Changing a minibinder against a DUF302 protein

The target was a DUF302 domain-containing protein from Streptomycetaceae, possibly a single domain of a longer chain. Its binding site combined a helix rich in charged residues with neighboring, largely nonpolar strands.

Target sequence: MSTGTSAGDPEGVVTVTSPFSVEETVERILRTAEGAGMTVFAVIDHAAGARGAGLRMNPATLVVVGSPKAGTPAMVSRPVLALELPLRVLVWQDDGQQVRVSRQDTGGWADRFGLPEELLAPLSGGARLVGTALTG

Starting binder, 82 residues: SSVVKKEESEFENVSPEEVLERVKEKYGSAKPIPSGYGVFYVNIPNVEDENGNIYDAYAKIFRDEDGDTVLRIFFFLIKKAQ

Predicted complex (target, then binder):
Amino acid sequence: MSTGTSAGDPEGVVTVTSPFSVEETVERILRTAEGAGMTVFAVIDHAAGARGAGLRMNPATLVVVGSPKAGTPAMVSRPVLALELPLRVLVWQDDGQQVRVSRQDTGGWADRFGLPEELLAPLSGGARLVGTALTG
Amino acid sequence: SSVVKKEESEFENVSPEEVLERVKEKYGSAKPIPSGYGVFYVNIPNVEDENGNIYDAYAKIFRDEDGDTVLRIFFFLIKKAQ
Repeated sequence: MSTGTSAGDPEGVVTVTSPFSVEETVERILRTAEGAGMTVFAVIDHAAGARGAGLRMNPATLVVVGSPKAGTPAMVSRPVLALELPLRVLVWQDDGQQVRVSRQDTGGWADRFGLPEELLAPLSGGARLVGTALTG
Repeated sequence: SSVVKKEESEFENVSPEEVLERVKEKYGSAKPIPSGYGVFYVNIPNVEDENGNIYDAYAKIFRDEDGDTVLRIFFFLIKKAQ
């Protein structure tokens, strides 16, 4: 159980604060993922999407990131896990102007998906990705 | 590593798609990342400056509120010149 989880996170979500802007935080995550050999499958700027629909929201950018080597064994065992993969990291700004980084908490997936921990261990890299991106 | 520098350019009457093509022409290593909403993200590995320093660069191309296209690039130093 992570002791670094922010108060008020929904179940299954871990959130930390970034000392950088949304844009720089995103770029740091992209660089860190590349340096770790992860694939960045997509970057979705939700605020741009809202603006295109005539709506407004605070910055919120989703980075979809993962590794087939890490995820494939678990998905072969439990195909529905593919709904949760690739991992996602959300960089967003709250109403207090703090830049936040939220990710899926894979703790509990063994029970939720009926998977042995050994198949899930390769999927726990999201915390390291975020931690490295914010301290470089 | 830390961001070494950030560059930002604005383009009047040039679409994000056109700017993306200019980025791909300028940087042979450019690798666009799938995205949407008229926004482009581009990884640009192994960018060498005139002094021989090597960077990984990461670009975002988008329209600002005035309708101009913005190219924002963050550069991360990966190797100093020898």

The binder's sheet faced target helix residues E23 to E34, while one of its loops ran along target V40 to G49. All structures and effects on binding here are computed estimates, untested by experiment. Every change was made in the binder, and each mutant was built from and compared with the current lead, initially the starting design.

Mutant 1. Y41R and F76L replaced two aromatics in the binder's sheet. Y41 had rested on target V43, and F76 on target E27 and R31. Predicted binding was far weaker. R41 kept V43 and formed salt bridges with target E23 and E27, but L76 reached only R31, and binder R72 lost its bridge to E23. The new charge pairs apparently could not make up for losing the rings, though neither change was tested alone.

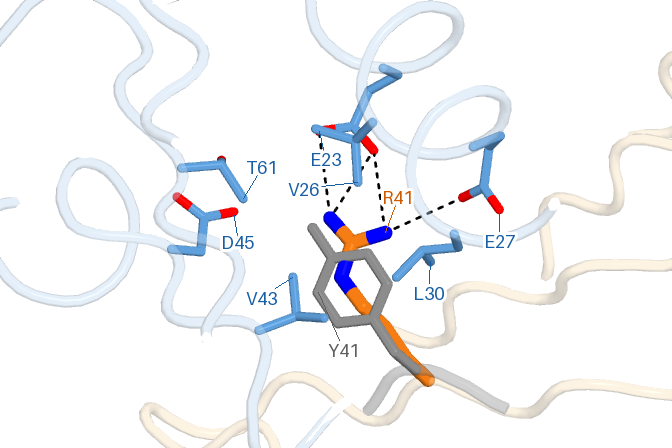
Y41R near target E23, E27 and V43, with the old side chain gray, the new one orange and target residues blue. In every panel, a dashed line is a polar contact in that particular model; some don't hold up in repeat predictions, and the text doesn't count them.

Mutant 2. E12K and R63I changed a binder loop residue with no steady target contact and a strand residue that only grazed target R51. The pair was expected to reduce affinity. K12 stayed clear of the target and I63 still grazed R51, so the contacts did not explain the result.

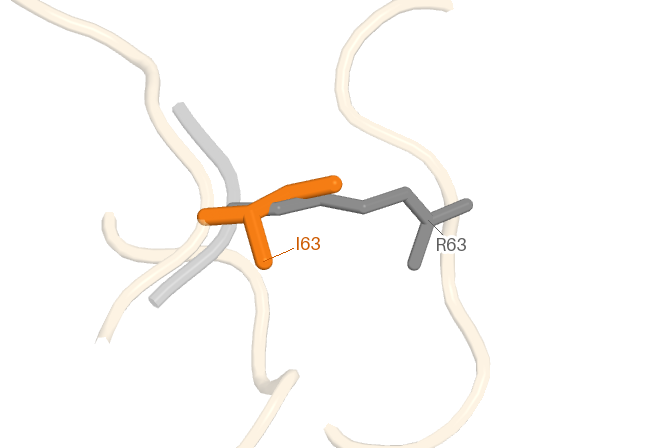
R63I, with no target residue near enough to be shown.

Mutant 3. S1N and F76M altered the binder's first residue, which brushed target R28, R31 and G136, and the ring lying on target E27 and R31. This mutant was predicted to bind worse. N1 made a backbone hydrogen bond to R31, while M76 kept R31 but lost E27. A flexible methionine may cover those long side chains less well than a flat ring, although S1N could also have contributed.

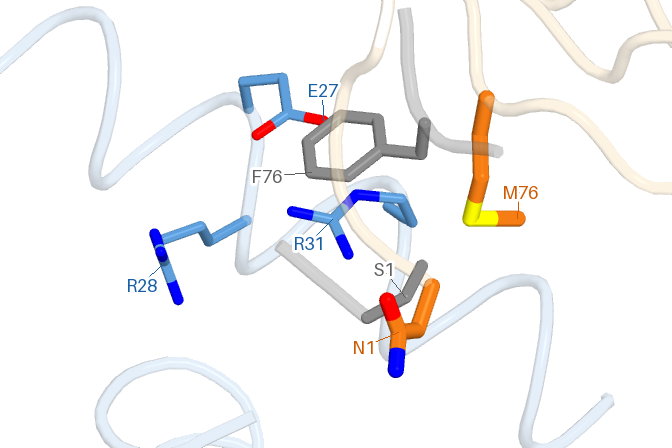
F76M and S1N beside target E27, R28 and R31.

Mutant 4. Y41L and D56Y replaced the tyrosine on target V43 and the aspartate paired with target R31. The calculation strongly disfavored the combination. L41 still touched V43, and Y56 lay against target E27 and R31, but the salt bridge was gone and binder Y58 lost contact with R31. Disturbed contacts around that arginine, the smaller side chain at 41, or both may have been responsible.

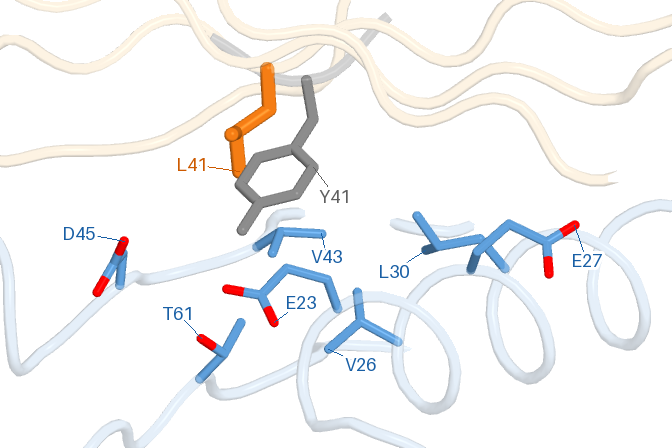
Y41L amid target V26, E27, L30 and V43.

Mutant 5. F74Y added a hydroxyl to the binder ring that lay across target E23, E24 and E27. Predicted binding was essentially unchanged. Y74 covered the same glutamates, suggesting that the ring did the work and the hydroxyl added little.

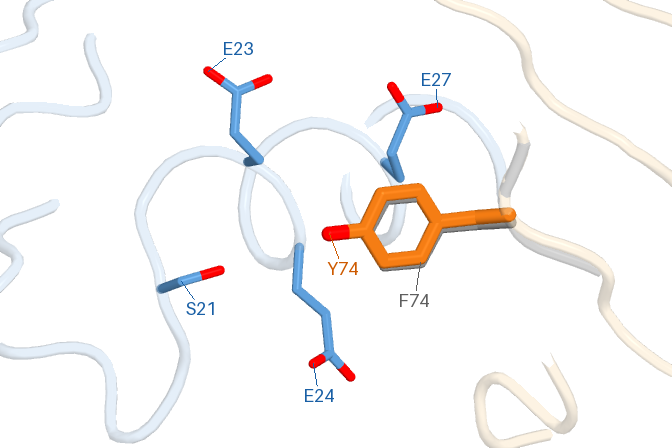
F74Y against target E23, E24 and E27.

Mutant 6. R72G removed a binder side chain that formed a salt bridge with target E23. The calculation showed no clear preference. G72 made no steady contact, but binder K6 now paired with E23, and binder E8 brought a like charge close to it. With binder K60 also serving that glutamate, R72 was probably redundant.

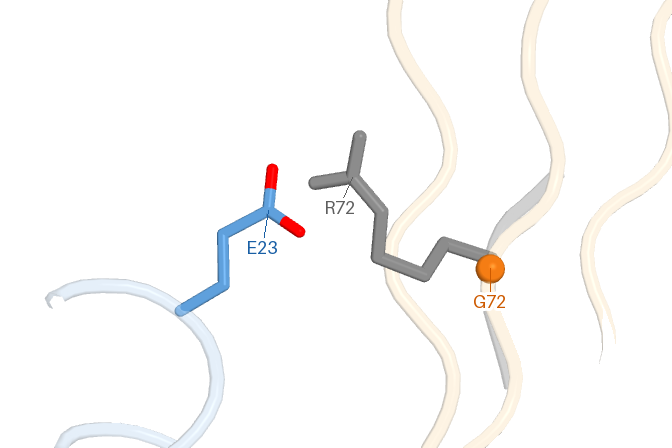
R72G near target E23.

Mutant 7. R63K and R72H exchanged the binder arginines that skimmed target R51 and paired with target E23. Expected affinity stayed about the same. K63 had no steady contact, H72 hydrogen-bonded to E23, and binder K6 again supplied a salt bridge. Target E23 seemed able to accept different partners.

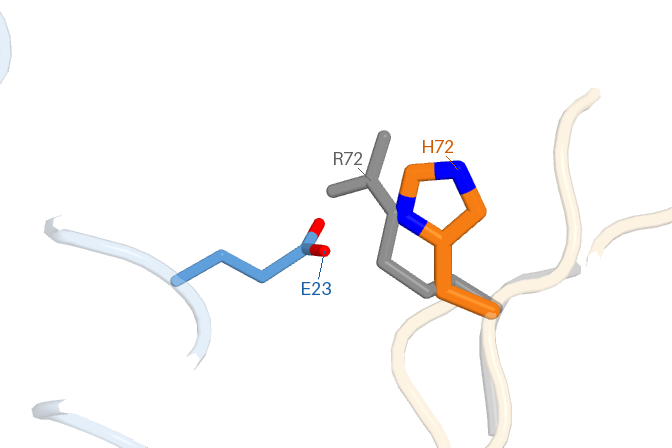
R72H beside target E23.

Mutant 8. N43Q lengthened a binder strand residue that hydrogen-bonded to target E34, and E65Q neutralized a loop residue with no steady contact. The mutant was predicted to bind about as well as the current lead. Q43 lost the bond and only brushed target L30, E34 and V40, while binder S35 gained a hydrogen bond to the backbone of target V43. Either the original bond mattered little or the new one offset its loss.

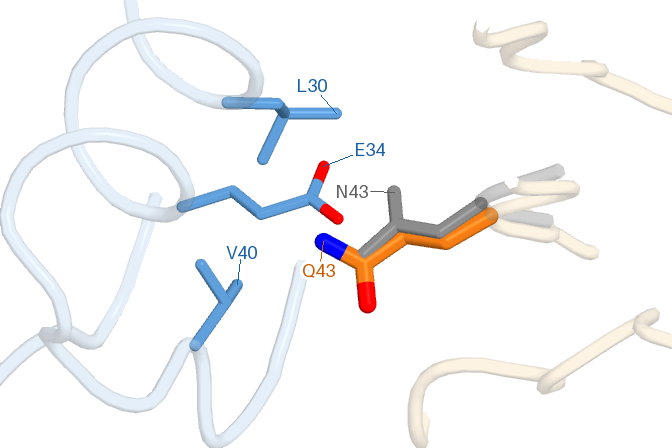
N43Q near target L30, E34 and V40.

Mutant 9. N43H and I54L changed that same partner of target E34 and a binder strand residue with no steady target contact. Predicted binding was stronger, and this mutant became the current lead. H43 rested against E34 in place of the hydrogen bond, while L54 remained off the interface. A compact ring may suit this spot better than either amide, but an indirect effect of I54L could not be excluded.

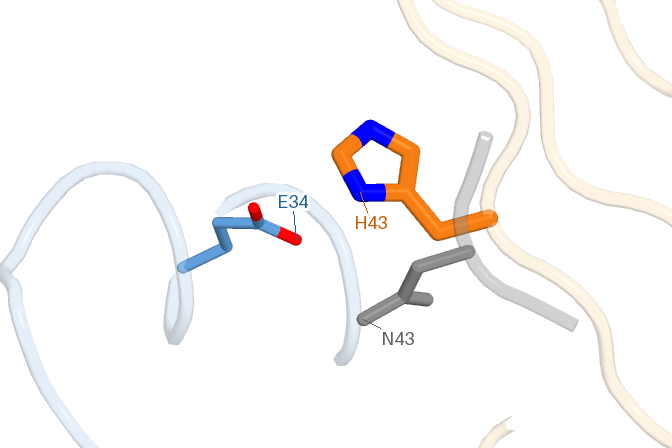
N43H next to target E34.

Mutant 10. S2E and Y37K changed a serine that grazed target R28 and G136 and a loop tyrosine lying on target I44, D45, A48 and G49. Together they were expected to reduce affinity greatly. E2 only brushed R28, and K37 made no steady contact despite the nearby acid. A charged, flexible lysine probably suited this largely nonpolar patch poorly, though the share due to S2E was unknown.

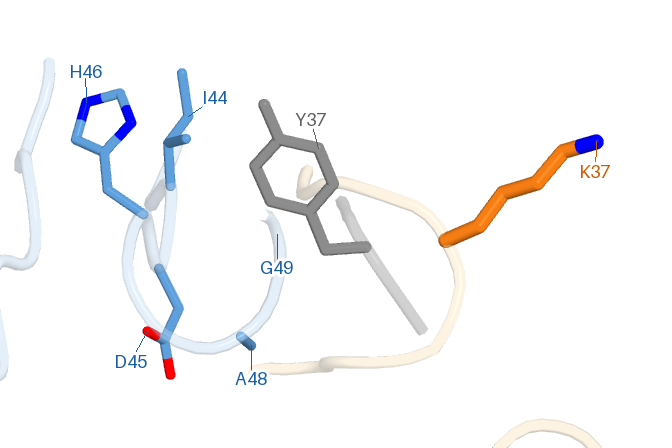
Y37K by target I44, D45, A48 and G49.

Mutant 11. S2L placed a nonpolar side chain where the binder's tip skimmed target R28 and G136. Predicted binding hardly moved. L2 made only glancing contact with those residues and target R31, so it likely buried little surface.

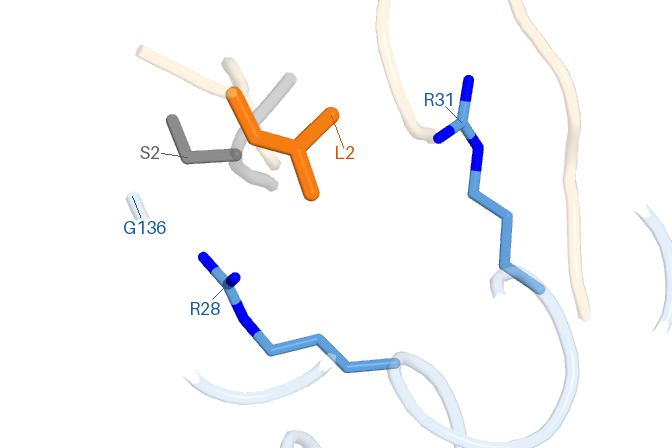
S2L near target R28, R31 and G136.

Mutant 12. E10R reversed a binder strand charge with no steady target contact, and F74Y again changed the ring over target E23, E24 and E27. The calculation was indifferent to the pair. R10 found no partner and Y74 kept the same contacts, consistent with mutant 5.

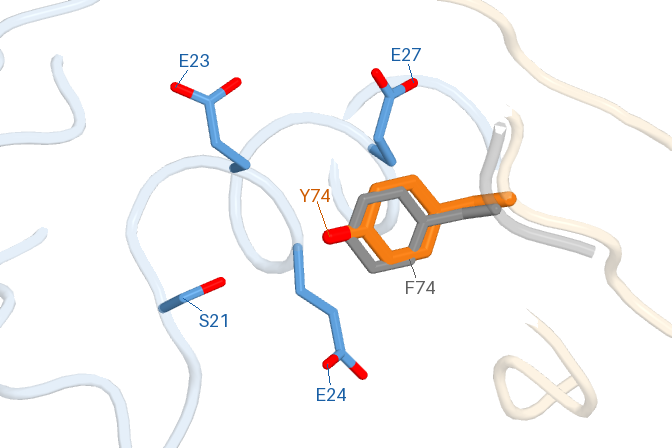
F74Y alongside target S21, E23, E24 and E27.

Mutant 13. Y37L and F76H replaced the tyrosine on target I44, D45, A48 and G49 and the phenylalanine that, in the current lead, covered target E27, R28 and R31. Expected affinity was about level. L37 touched only G49, and binder D56 lost its bridge to R31, but H76 both lay against and hydrogen-bonded to E27 and R31. The polar ring may have compensated for those losses, or leucine may simply have been adequate at 37.

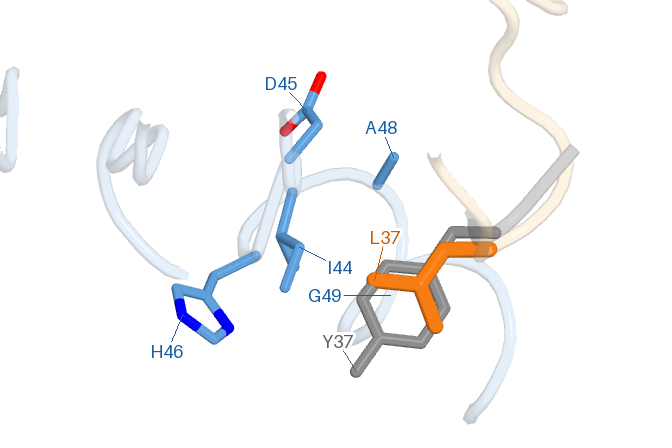
Y37L facing target I44, D45, A48 and G49.

Mutant 14. Y37F removed the hydroxyl from the binder ring on target I44, D45, A48 and G49. This was predicted to bind much as before. F37 kept all those contacts, so the hydroxyl appeared dispensable.

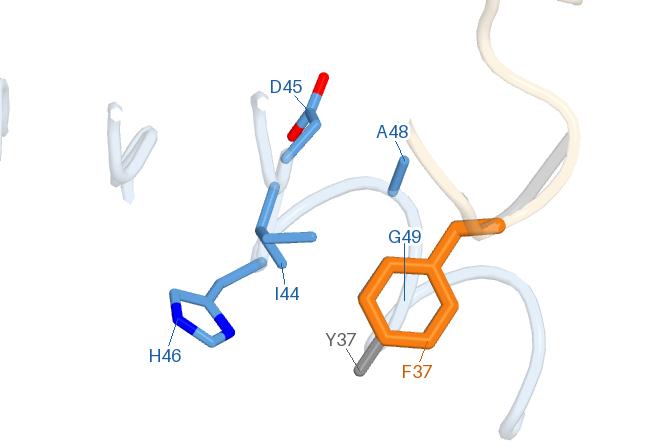
Y37F over target I44, D45, A48 and G49.

Mutant 15. S2K and F74Y changed the serine near target R28 and G136 and the ring on target E23, E24 and E27. Predicted binding remained similar. K2 had no steady contact, while Y74 again matched phenylalanine. As with leucine, position 2 seemed too peripheral for lysine to matter.

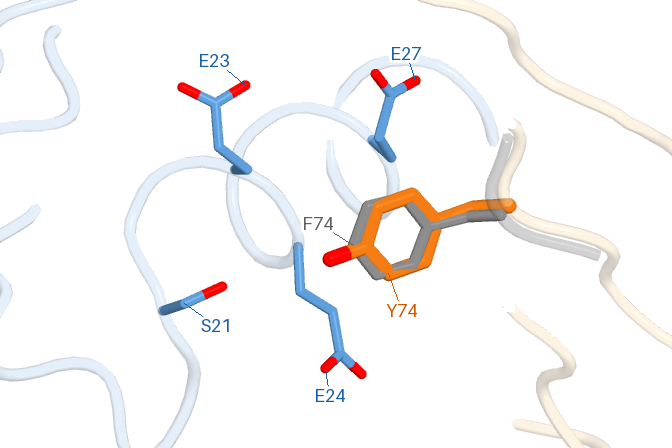
F74Y with target E23, E24 and E27.

Mutant 16. Y41D and F76L replaced the binder rings on target V43 and on target E27, R28 and R31. The mutant was predicted to bind far worse. It could not be placed on the target reliably, so its contacts were unknown. Aspartate would bring a negative charge near nonpolar V43 and acidic target E23 and E27, a plausible penalty on top of losing both rings.

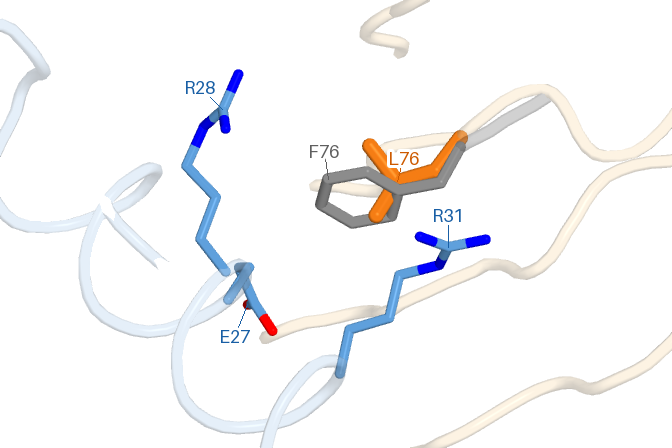
F76L overlaid on the current lead's pose, near target E27, R28 and R31.

Mutant 17. G36A added a methyl group in the binder loop, where glycine had only brushed target V43. The change was expected to enhance affinity and was carried forward. A36 formed a backbone-to-backbone hydrogen bond with V43, and binder E65 gained a salt bridge with target R56. Glycine can make the same backbone bond, so alanine probably helped by restricting the loop to a suitable shape.

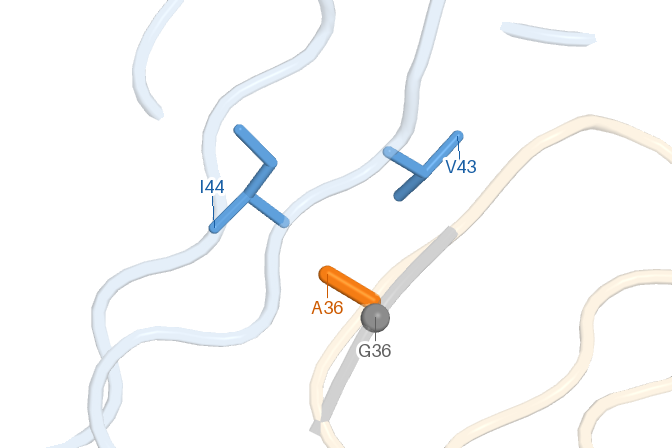
G36A beside target V43 and I44.

The best design overall was mutant 17, carrying N43H, I54L and G36A. It was predicted to bind better than the starting design, with a confidently modeled interface.

Final binder: SSVVKKEESEFENVSPEEVLERVKEKYGSAKPIPSAYGVFYVHIPNVEDENGNLYDAYAKIFRDEDGDTVLRIFFFLIKKAQ

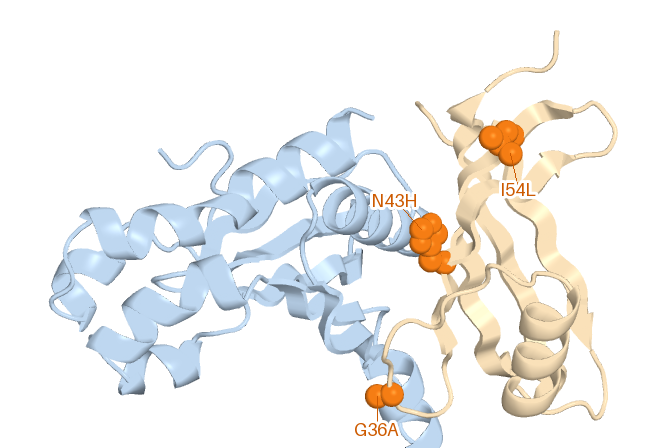
The final complex, with the target pale blue, the binder pale orange and side chains differing from the start as orange spheres.

Against this target, the predictions favored flat rings laid across the charged helix: phenylalanine or tyrosine at binder 74, phenylalanine or possibly histidine at 76, and histidine at 43, which arrived together with L54. Binder Y58 also rested on this helix throughout the leads, though it was never changed. Binder D56 and K60 supplied opposite charges for target R31 and for target E23 and D45, whereas R72 was expendable.

Along the target's strand, the predictions favored backbone hydrogen bonds from binder P34 and A36 to target V43, tyrosine at binder 41, and an uncharged side chain at 37, where tyrosine and phenylalanine covered the most. They argued against replacing Y41, putting lysine at 37, or putting leucine or methionine at 76, although each of these was seen only alongside a second change. Added salt bridges did not by themselves ensure stronger predicted binding.